User: The target is a DUF1398 domain-containing protein from Hyphomicrobiales: MNTATIAECMTASFADTPFPLVVQKLAGAGVVSYRTDLMALRNTYYDGGSESFDERVPLADAPAIAATFDAGGVAETVKAIQRREIGYAEFLRRIMAAGCASYEVFFGGRKAVYVGRDGNAYVEPFPAAKT

The starting antibody Fv is: VH: QVQLQQSGAELMNPGASVKISCKSTGYSSKPFIAEWVKQRPGHGLEWMGEIALNFGIVNHNEKFKGKAIFTADASSNTAYMELSSLTSEDSAVYYCARQLGFEIYVLAYWGQGTLVTVSA VL: DVLMTQTPLSLPVSLGDQASISCRSSQTLRKSNGNARLEWYLQKPGQSPKLLIYKESNRASGVPDRVSGSGSGTDFTLKISRVEAEDLGVYYCFQNSFLPSTFGGGTKLEIK

The two are predicted to dock like this:
């Protein structure tokens, strides 16, 4: 994986670069999936083999993660960032306040999976055209 | 230099469907986001939506949801837009456009446009 | 959706005049990072639109110094200090801060 490119994508995300551009750039760097651990504020990126790369999520003043997972609150927050109503830092704060402890983005599966402290989950497919 | 080549003009009957292509050629080998823009005579420009060629991530203008379907073939750097149930209101020039680079997401490069004419 | 209101609809000028085109958004385009994604495009007859200005005031490559943009979150202006024949056509403002992205209605810059 090209770790310099992955680091540029983190910077771009906090500069509110649209998710479709970030995903395409990460894929070009060799990433096939990544996990954001909001309890540790750490991303782990995976290639199609056994390689991984970790980096910090530079979120200032991160809120506490709520004990109860609010799937509706996560879904509304996803809708807000997709409409560009909020930026990536605010997106992270809102899903943490909604009880999201981690999420994973799967490029092959074209989805993200948001998971709470209690193991409840919300699955969000990439926005797609009808095939 | 990046170029966007669109498919040729189409003369269509009401109720038919049409598929317009937009191929990116030139310097960049990286996938792009194709933006689709409608221009009716006398009505100016209207953003229809976009597709990221890798992974098929789509954002629609709700006005065109159900009218326009965006697809892509990332291996050939080609985006497609299919218009269904054509009416006279669909008679327009349709443009594709793409961003300049990773950090600048503007309509930097435009195709030549595709005229769609729906007969009365 | 963000409504973009352009004035005037038509702007007749003599060559060498100054020209000013206004665009107003129905809500602030300024995001938390302080930037507004407001863009200006020129469409000449029989041609595709071309980018002139992005992020309110940045000139695209090849755009002459006589073309400038400014803005204040909801009110945006494109100015041409000395109009030349190559400046004639229809100008569109475009907001790309919120989806759906929206165009203004256009302003035709034409000779008197």
């Amino acid at each position: 994986m090209n770790t310099a490119t992955i680091a540029e994508c983190m910077t771009a995300s906090f500069a509110d670069t649209p998710f479709p551009l970030v995903v395409q750039k990460l894929a070009g760097a060799g990433v096939v999936s990544y996990r954001t651990d909001l309890m540790a504020l750490r991303n782990t990126y995976y290639d199609g083999g056994s390689e991984s790369f970790d980096e910090r999520v530079p979120l200032a003043d991160a809120p506490a993660i709520a004990a109860t997972f609010d799937a509706g609150g996560v879904a509304e927050t996803v809708k807000a960032i997709q409409r560009r109503e909020i930026g990536y830092a605010e997106f992270l704060r809102r899903i943490m306040a909604a009880g999201c402890a981690s999420y994973e983005v799967f490029f092959g599966g074209r989805k993200a999976v948001y998971v709470g402290r209690d193991g409840n989950a919300y699955v969000e497919p990439f926005p797609a055209a009808k095939t | 230099q990046v170029q966007l080549q669109q498919s040729g003009a189409e003369l269509m009957n009401p109720g038919a469907s049409v598929k317009i292509s937009c191929k990116s050629t030139g310097y960049s080998s990286k996938p792009f986001i194709a933006e689709w823009v409608k221009q009716r005579p006398g009505h100016g420009l209207e953003w229809m939506g976009e597709i990221a060629l890798n992974f098929g991530i789509v954002n629609h203008n709700e006005k065109f949801k159900g009218k326009a379907i965006f697809t892509a073939d990332a291996s050939s750097n080609t985006a497609y837009m299919e218009l269904s149930s054509l009416t006279s209101e669909d008679s327009a020039v349709y443009y594709c456009a793409r961003q300049l680079g990773f950090e600048i997401y503007v309509l930097a490069y435009w195709g030549q446009g595709t005229l769609v004419t729906v007969s009365a | 959706d963000v409504l973009m209101t352009q004035t005037p609809l038509s702007l007749p000028v003599s060559l060498g005049d100054q020209a000013s085109i206004s665009c107003r958004s129905s809500q602030t385009l300024r995001k938390s990072n302080g930037n507004a994604r407001l863009e200006w495009y020129l469409q000449k007859p029989g041609q595709s639109p071309k980018l002139l200005i992005y992020k309110e005031s940045n000139r695209a490559s090849g755009v002459p110094d006589r073309v400038s943009g400014s803005g204040s979150g909801t009110d945006f202006t494109l100015k041409i200090s000395r109009v030349e024949a190559e400046d004639l056509g229809v100008y569109y403002c475009f907001q790309n801060s919120f989806l759906p992205s929206t165009f203004g209605g256009g302003t035709k810059l034409e000779i008197k």

Where do they meet?

Reply: VH CDR-H2 lies against the target's Pro20, Val23, Gln24, Phe107, Arg110 and Phe126 to Ala129. CDR-H3 covers target Leu21 and its neighbours, while VL meets target Arg83 to Glu85. Numbering is sequential along each chain. All structures and binding effects here are computed predictions, not experimental results. The best design so far is the reference, initially the starting Fv.

User: The first trial changes VH Phe55 to Tyr, Val58 to Thr and Tyr105 to Trp. On the target, Phe55 touches Val23, Ala27, Phe107 and Phe126, Val58 follows Pro127 to Ala129, and Tyr105 covers Pro18 and Leu21. What happens?

Reply: Predicted affinity falls. Thr58 adds hydrogen bonds to the target backbone and Trp105 reaches target Thr17, but Tyr55 loses target Phe126. Its hydroxyl may suit that nonpolar pocket poorly, though no edit is isolated.

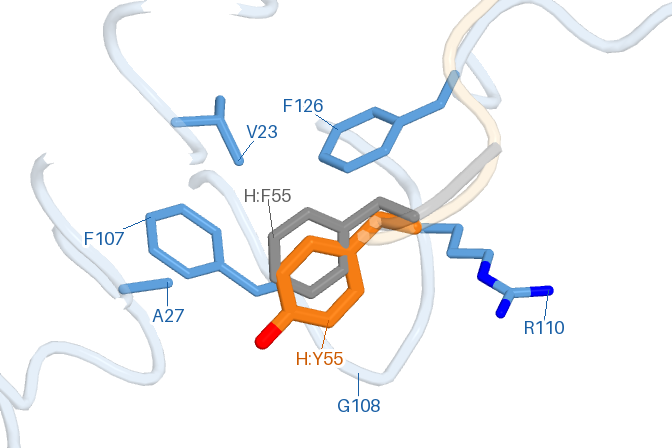
VH Phe55 to Tyr near target Val23, Phe107 and Phe126, with the old side chain gray, the new orange and the target blue. In every panel, a dashed line is a polar contact in that particular model; a bond that most other predictions lack is treated as absent in the text.

User: What about VH Glu50 to Ser, VH Phe102 to Thr and VL Leu99 to Ile? Glu50 pairs with target Arg84, Phe102 spans target Cys9, Ala12, Thr17, Leu21, Val22 and Lys25, and Leu99 contacts target Arg83 and Arg84.

Reply: The set is predicted to be neutral, so the reference stays. Ile99 keeps its contacts, but the salt bridge disappears and Thr102 retains only target Lys25. The contacts don't explain why these losses are tolerated.

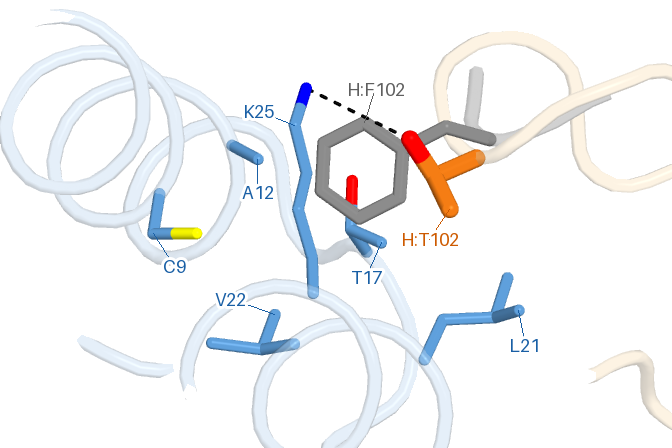
VH Phe102 to Thr, with target Ala12, Leu21 and Lys25.

User: And VH Val58 to Pro, VH Tyr105 to Glu and VL Leu99 to Asp? Val58 and Leu99 make backbone hydrogen bonds with target Pro127 and Arg83 respectively, and Tyr105 covers target Pro18 and Leu21.

Reply: This is expected to be a much weaker binder, with no reliable placement on the target. Proline cannot donate a backbone hydrogen bond, and both acids replace packing side chains, so any of these could contribute.

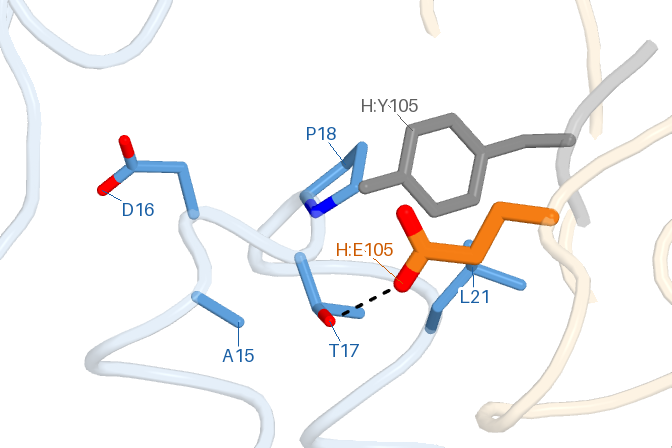
VH Tyr105 to Glu, with target Pro18 and Leu21.

User: Suppose the only edit is VH Tyr105 to Lys, replacing the ring over target Pro18 and Leu21?

Reply: That is predicted to be deleterious. Lys105 keeps target Pro18, loses Leu21 and brings its positive charge near Arg84. Poorer packing and repulsion are the likely costs.

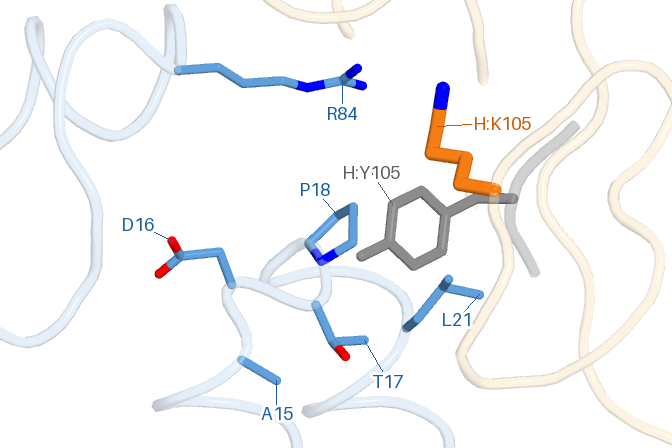
VH Tyr105 to Lys, with target Pro18, Leu21 and Arg84.

User: Next come VH Phe55 to Ile, VH Tyr105 to Leu and VL Leu99 to Gln. The old residues sit at the target's Phe107 pocket, Pro18 and Arg83, respectively.

Reply: Predicted affinity drops. Leu105 and Gln99 keep their partners, but Ile55 loses target Ala27, Phe107 and Phe126 while picking up Gln24. VH Glu50 also loses its salt bridge. An underfilled pocket is one plausible cause.

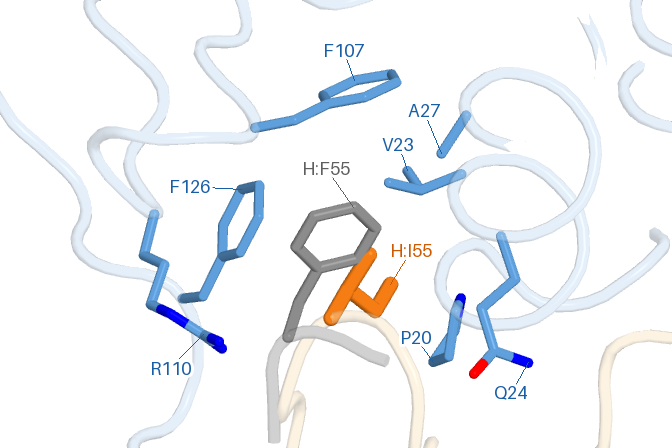
VH Phe55 to Ile, with target Val23, Gln24, Phe107 and Phe126.

User: How about VH Val58 to Ile, Phe102 to Glu and Tyr105 to Phe? Val58 lies along target Pro127 to Ala129, while both rings touch target Leu21.

Reply: A weaker binder is expected. Ile58 loses target Ala129, Phe105 adds target Arg84, and Glu102 only grazes target Leu21. Neighbouring VH Glu103 pairs with target Lys25 but approaches target Glu8. A charge may suit the largely nonpolar patch at 102 poorly.

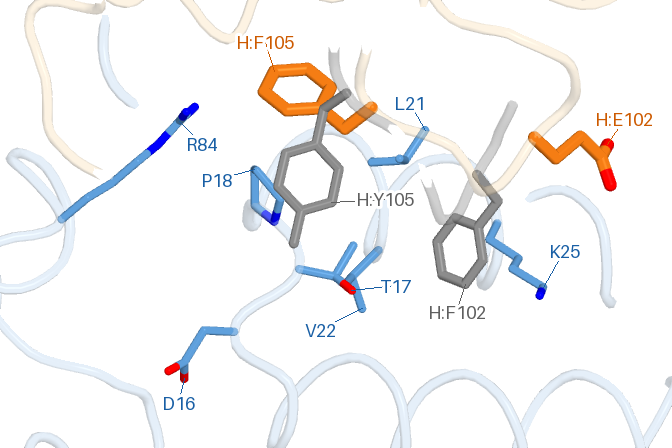
VH Phe102 to Glu and Tyr105 to Phe, with target Pro18, Leu21, Lys25 and Arg84.

User: What does VH Phe55 to Thr do alone, where the ring meets target Val23, Ala27, Phe107 and Phe126?

Reply: Predicted affinity falls sharply, and the complex has no dependable arrangement. Small, polar threonine probably cannot fill the pocket, which suggests that Phe55 is an anchor.

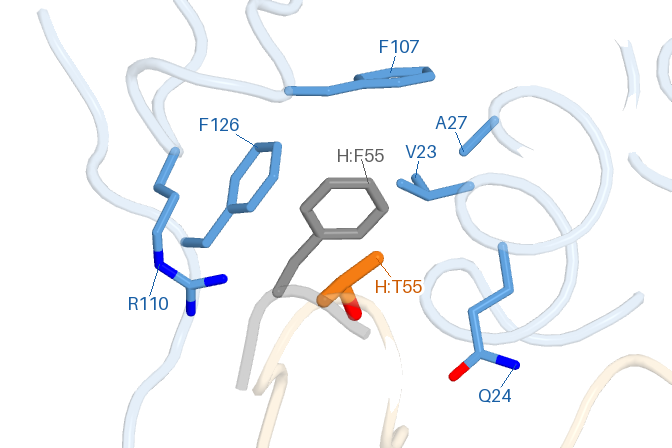
VH Phe55 to Thr, with target Val23, Ala27, Phe107 and Phe126.

User: Take VH Phe32 to Glu, Val58 to Trp and Phe102 to Ile. Phe32 brushes target Gln24, Val58 bonds with target Pro127, and Phe102 covers the patch around target Leu21.

Reply: The combination is predicted to be deleterious. Glu32 gains a backbone hydrogen bond to target Gln24, and Ile102 keeps much of its patch, adding one to target Thr17. Trp58 bonds to target Ala128 instead of Pro127. Losing that backbone pairing may outweigh the gains.

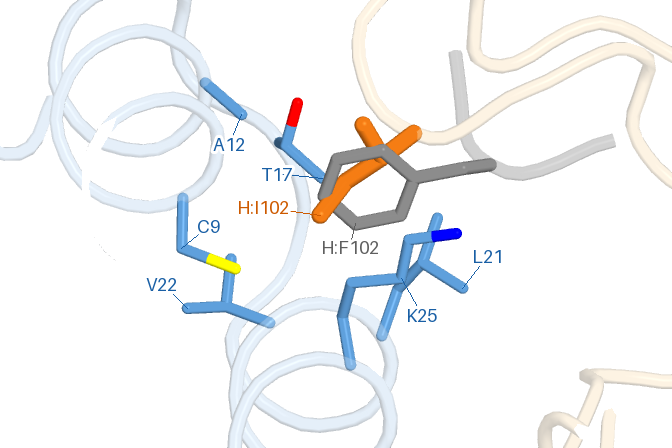
VH Phe102 to Ile, with target Ala12, Thr17, Leu21 and Lys25.

User: And VH Asn54 to Leu? Asn54 rests against target Gln24 and makes a backbone hydrogen bond to it.

Reply: Predicted affinity rises, and this design becomes the reference. Leu54 keeps the same contacts, so they don't explain the gain. Leucine may simply be easier to bury than a polar amide.

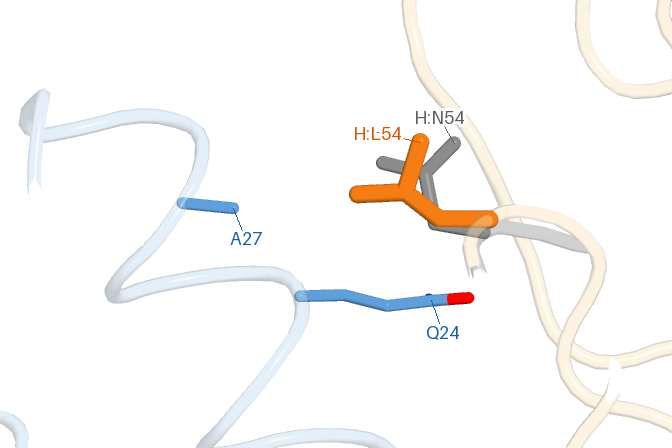
VH Asn54 to Leu, with target Gln24 and Ala27.

User: On that reference, what about VH Phe55 to Met and Gln99 to Leu? Phe55 fills the target's Phe107 pocket, and Gln99 touches target Leu21.

Reply: This is expected to be a weaker binder. VH Leu99 keeps its contact, while Met55 holds target Val23, Phe107 and Phe126 but loses Ala27. A flexible chain may fit less snugly than a ring, though either edit could be responsible.

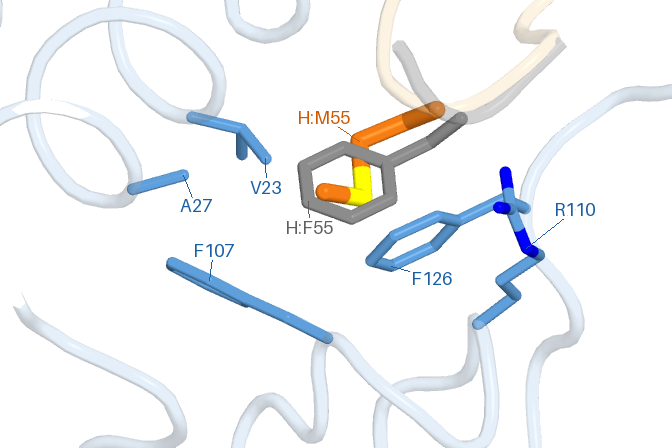
VH Phe55 to Met, with target Val23, Ala27, Phe107 and Phe126.

User: VL Asn33 hydrogen-bonds to target Asp16. What follows from Asn33 to Ser?

Reply: The edit is predicted to be neutral and is not kept. Ser33 preserves the bond and touches target Ala15, so either small polar residue seems to serve.

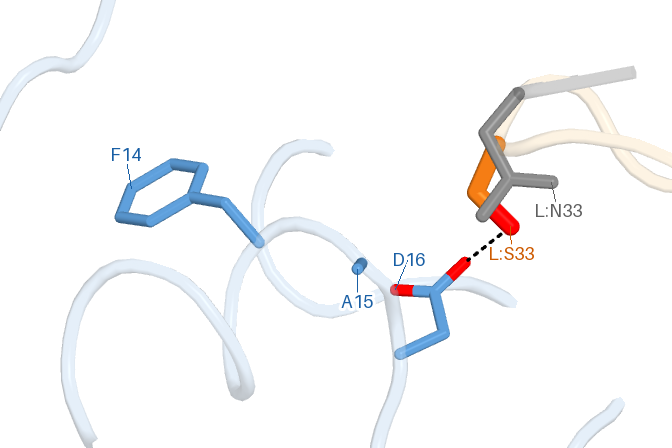
VL Asn33 to Ser, with target Ala15 and Asp16.

User: Consider VH Phe55 to Leu with VL Asn96 to Met and VL Leu99 to Tyr. Phe55 occupies its pocket, Asn96 hydrogen-bonds to target Arg84, and Leu99 lies against target Arg83 and Arg84.

Reply: Predicted affinity falls steeply. Leu55 loses target Ala27 and Phe126, Met96 bonds to target Arg84 only through backbone, and Tyr99 keeps its partners. VH Ile57, Gln99 and Tyr105 also lose contacts. Several parts of the interface may loosen together.

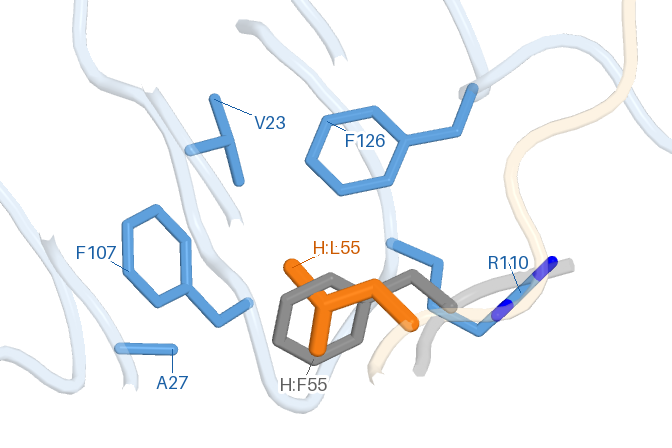
VH Phe55 to Leu, with target Val23, Ala27, Phe107 and Phe126.

User: VH Ala52 lightly touches target Pro20 and Gln24. What about Ala52 to Lys?

Reply: That is predicted to be strongly deleterious, leaving the binding geometry uncertain. There is probably no room here for a long, charged side chain.

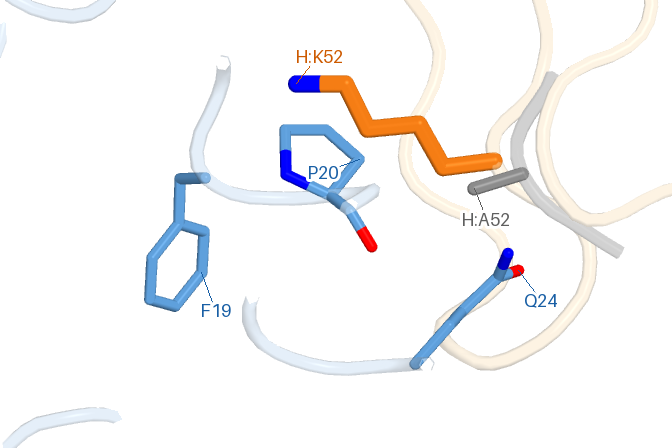
VH Ala52 to Lys, overlaid on the reference pose, with target Phe19, Pro20 and Gln24.

User: And VH Leu53 to Arg, Gly56 to Ala and Asn59 to His? Leu53's backbone bonds to target Gln24, Gly56 skims target Arg110 and Pro127 to Ala129, and Asn59 has no lasting partner.

Reply: A weaker binder is expected. Arg53 keeps the bond, Ala56 still makes only slight contact, and His59 reaches target Pro20 and Pro127. However, VH Ile57 loses target Phe19 and VH Gln99 loses target Leu21. The contacts point to no clear cause.

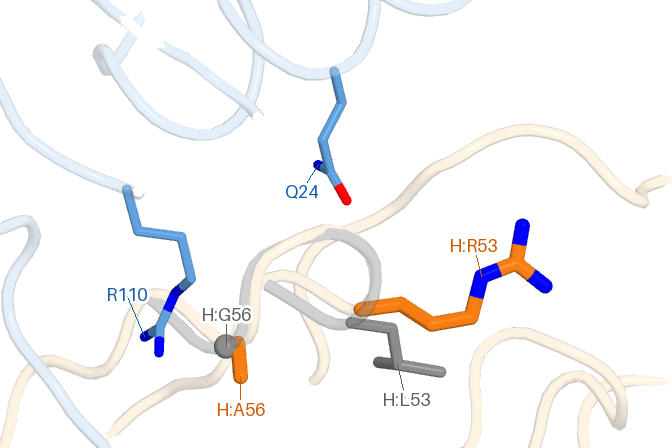
VH Gly56 to Ala and Leu53 to Arg, with target Gln24 and Arg110.

User: VH Ser29 makes no persistent contact with the target. Does Ser29 to Asp matter?

Reply: Predicted affinity is essentially unchanged, and the reference stands. Asp29 forms a salt bridge with target Lys25, but the pair may gain little over contact with water.

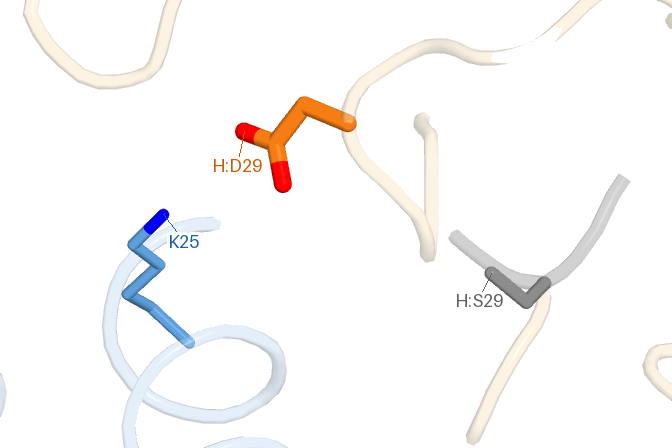
VH Ser29 to Asp beside target Lys25, with the old binder overlaid on the new pose.

User: What about VH Gly56 to Glu, VL Ser32 to Glu and VL Arg37 to Phe? Gly56 skims target Arg110, Ser32 has no regular partner, and Arg37 grazes target Ala15 to Thr17.

Reply: This is expected to be a stronger binder, and all these edits join the reference. Glu56 forms a salt bridge with target Arg110, which VH Phe55 now also leans against. Glu32 approaches the similarly charged target Glu90, Phe37 brushes target Ala15, and some VH packing is lost elsewhere. The Arg110 pairing is a plausible source of the gain, but it is not isolated.

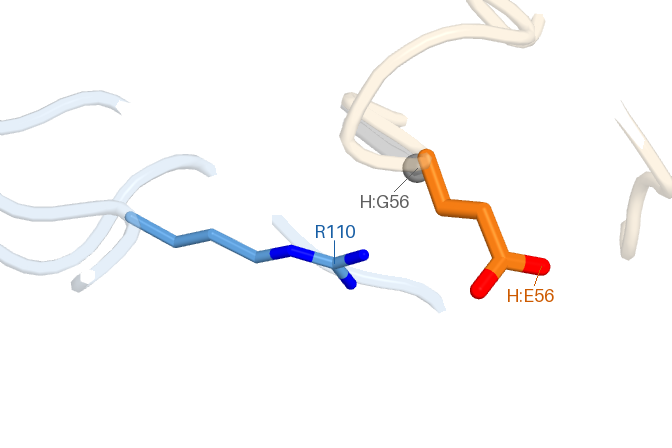
VH Gly56 to Glu, with target Arg110.

User: Now VH Phe102 to Leu with VL Asn33 to Ser? Phe102 currently touches target Glu8, Ala12, Leu21 and Lys25, and Asn33 bonds to target Asp16.

Reply: The pair is predicted to be beneficial and is kept. Leu102 retains those contacts, adding target Cys9 and a backbone hydrogen bond to target Thr17. Ser33 keeps its bond, while VL Lys31 reaches target Asp16 and VL Asn35 bonds to target Ala15's backbone. Ser33 alone was neutral on an earlier reference, so a better fit by leucine is likely, though unconfirmed.

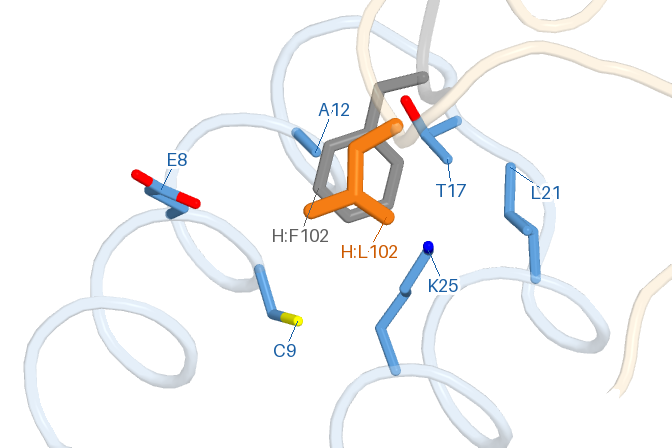
VH Phe102 to Leu, with target Cys9, Ala12, Thr17 and Leu21.

User: Which design is best overall?

Reply: That last one, with predicted affinity far above the start and a confidently modelled interface. It carries VH Leu54, Glu56 and Leu102, plus VL Glu32, Ser33 and Phe37: VH: QVQLQQSGAELMNPGASVKISCKSTGYSSKPFIAEWVKQRPGHGLEWMGEIALLFEIVNHNEKFKGKAIFTADASSNTAYMELSSLTSEDSAVYYCARQLGLEIYVLAYWGQGTLVTVSA VL: DVLMTQTPLSLPVSLGDQASISCRSSQTLRKESGNAFLEWYLQKPGQSPKLLIYKESNRASGVPDRVSGSGSGTDFTLKISRVEAEDLGVYYCFQNSFLPSTFGGGTKLEIK

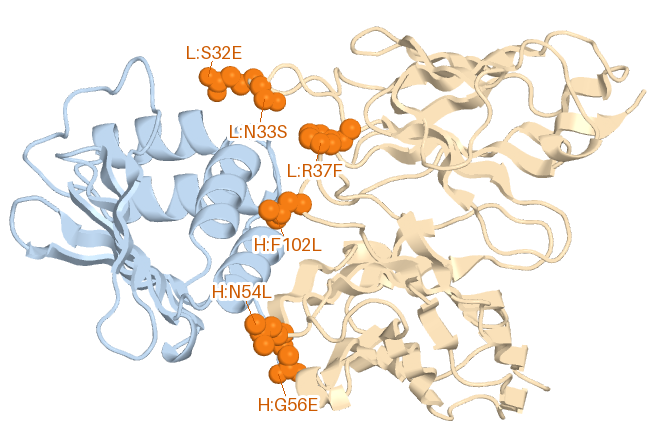
The final complex, with the target pale blue, the binder pale orange and side chains differing from the start as orange spheres.

User: So what does this target want from a binder?

Reply: The predictions favor Phe at VH 55, filling the target's Val23, Ala27, Phe107 and Phe126 pocket; every design replacing it fares worse. Around it, they favor a small residue at VH 52, Leu at 54, and Val at 58 with its backbone paired to target Pro127. In CDR-H3, they favor Tyr105 over target Pro18 and Leu21, with Leu102 on the adjoining patch.

Acids facing target arginines feature in the best design: VH Glu56 with Arg110, VH Glu50 with Arg84, and VL Glu32, which now reaches Arg93. Their individual contributions are unresolved, and an added salt bridge need not raise predicted affinity. VL Asn96 and Leu99 hold the target's Arg83 and Arg84 loop, while a small polar residue at VL 33 suits target Asp16.

The predictions argue most directly against Lys at VH 52 or 105 and Thr at VH 55. Pro at VH 58 and acids at VH 102, VH 105 or VL 99 also look risky, though they appear only alongside other edits.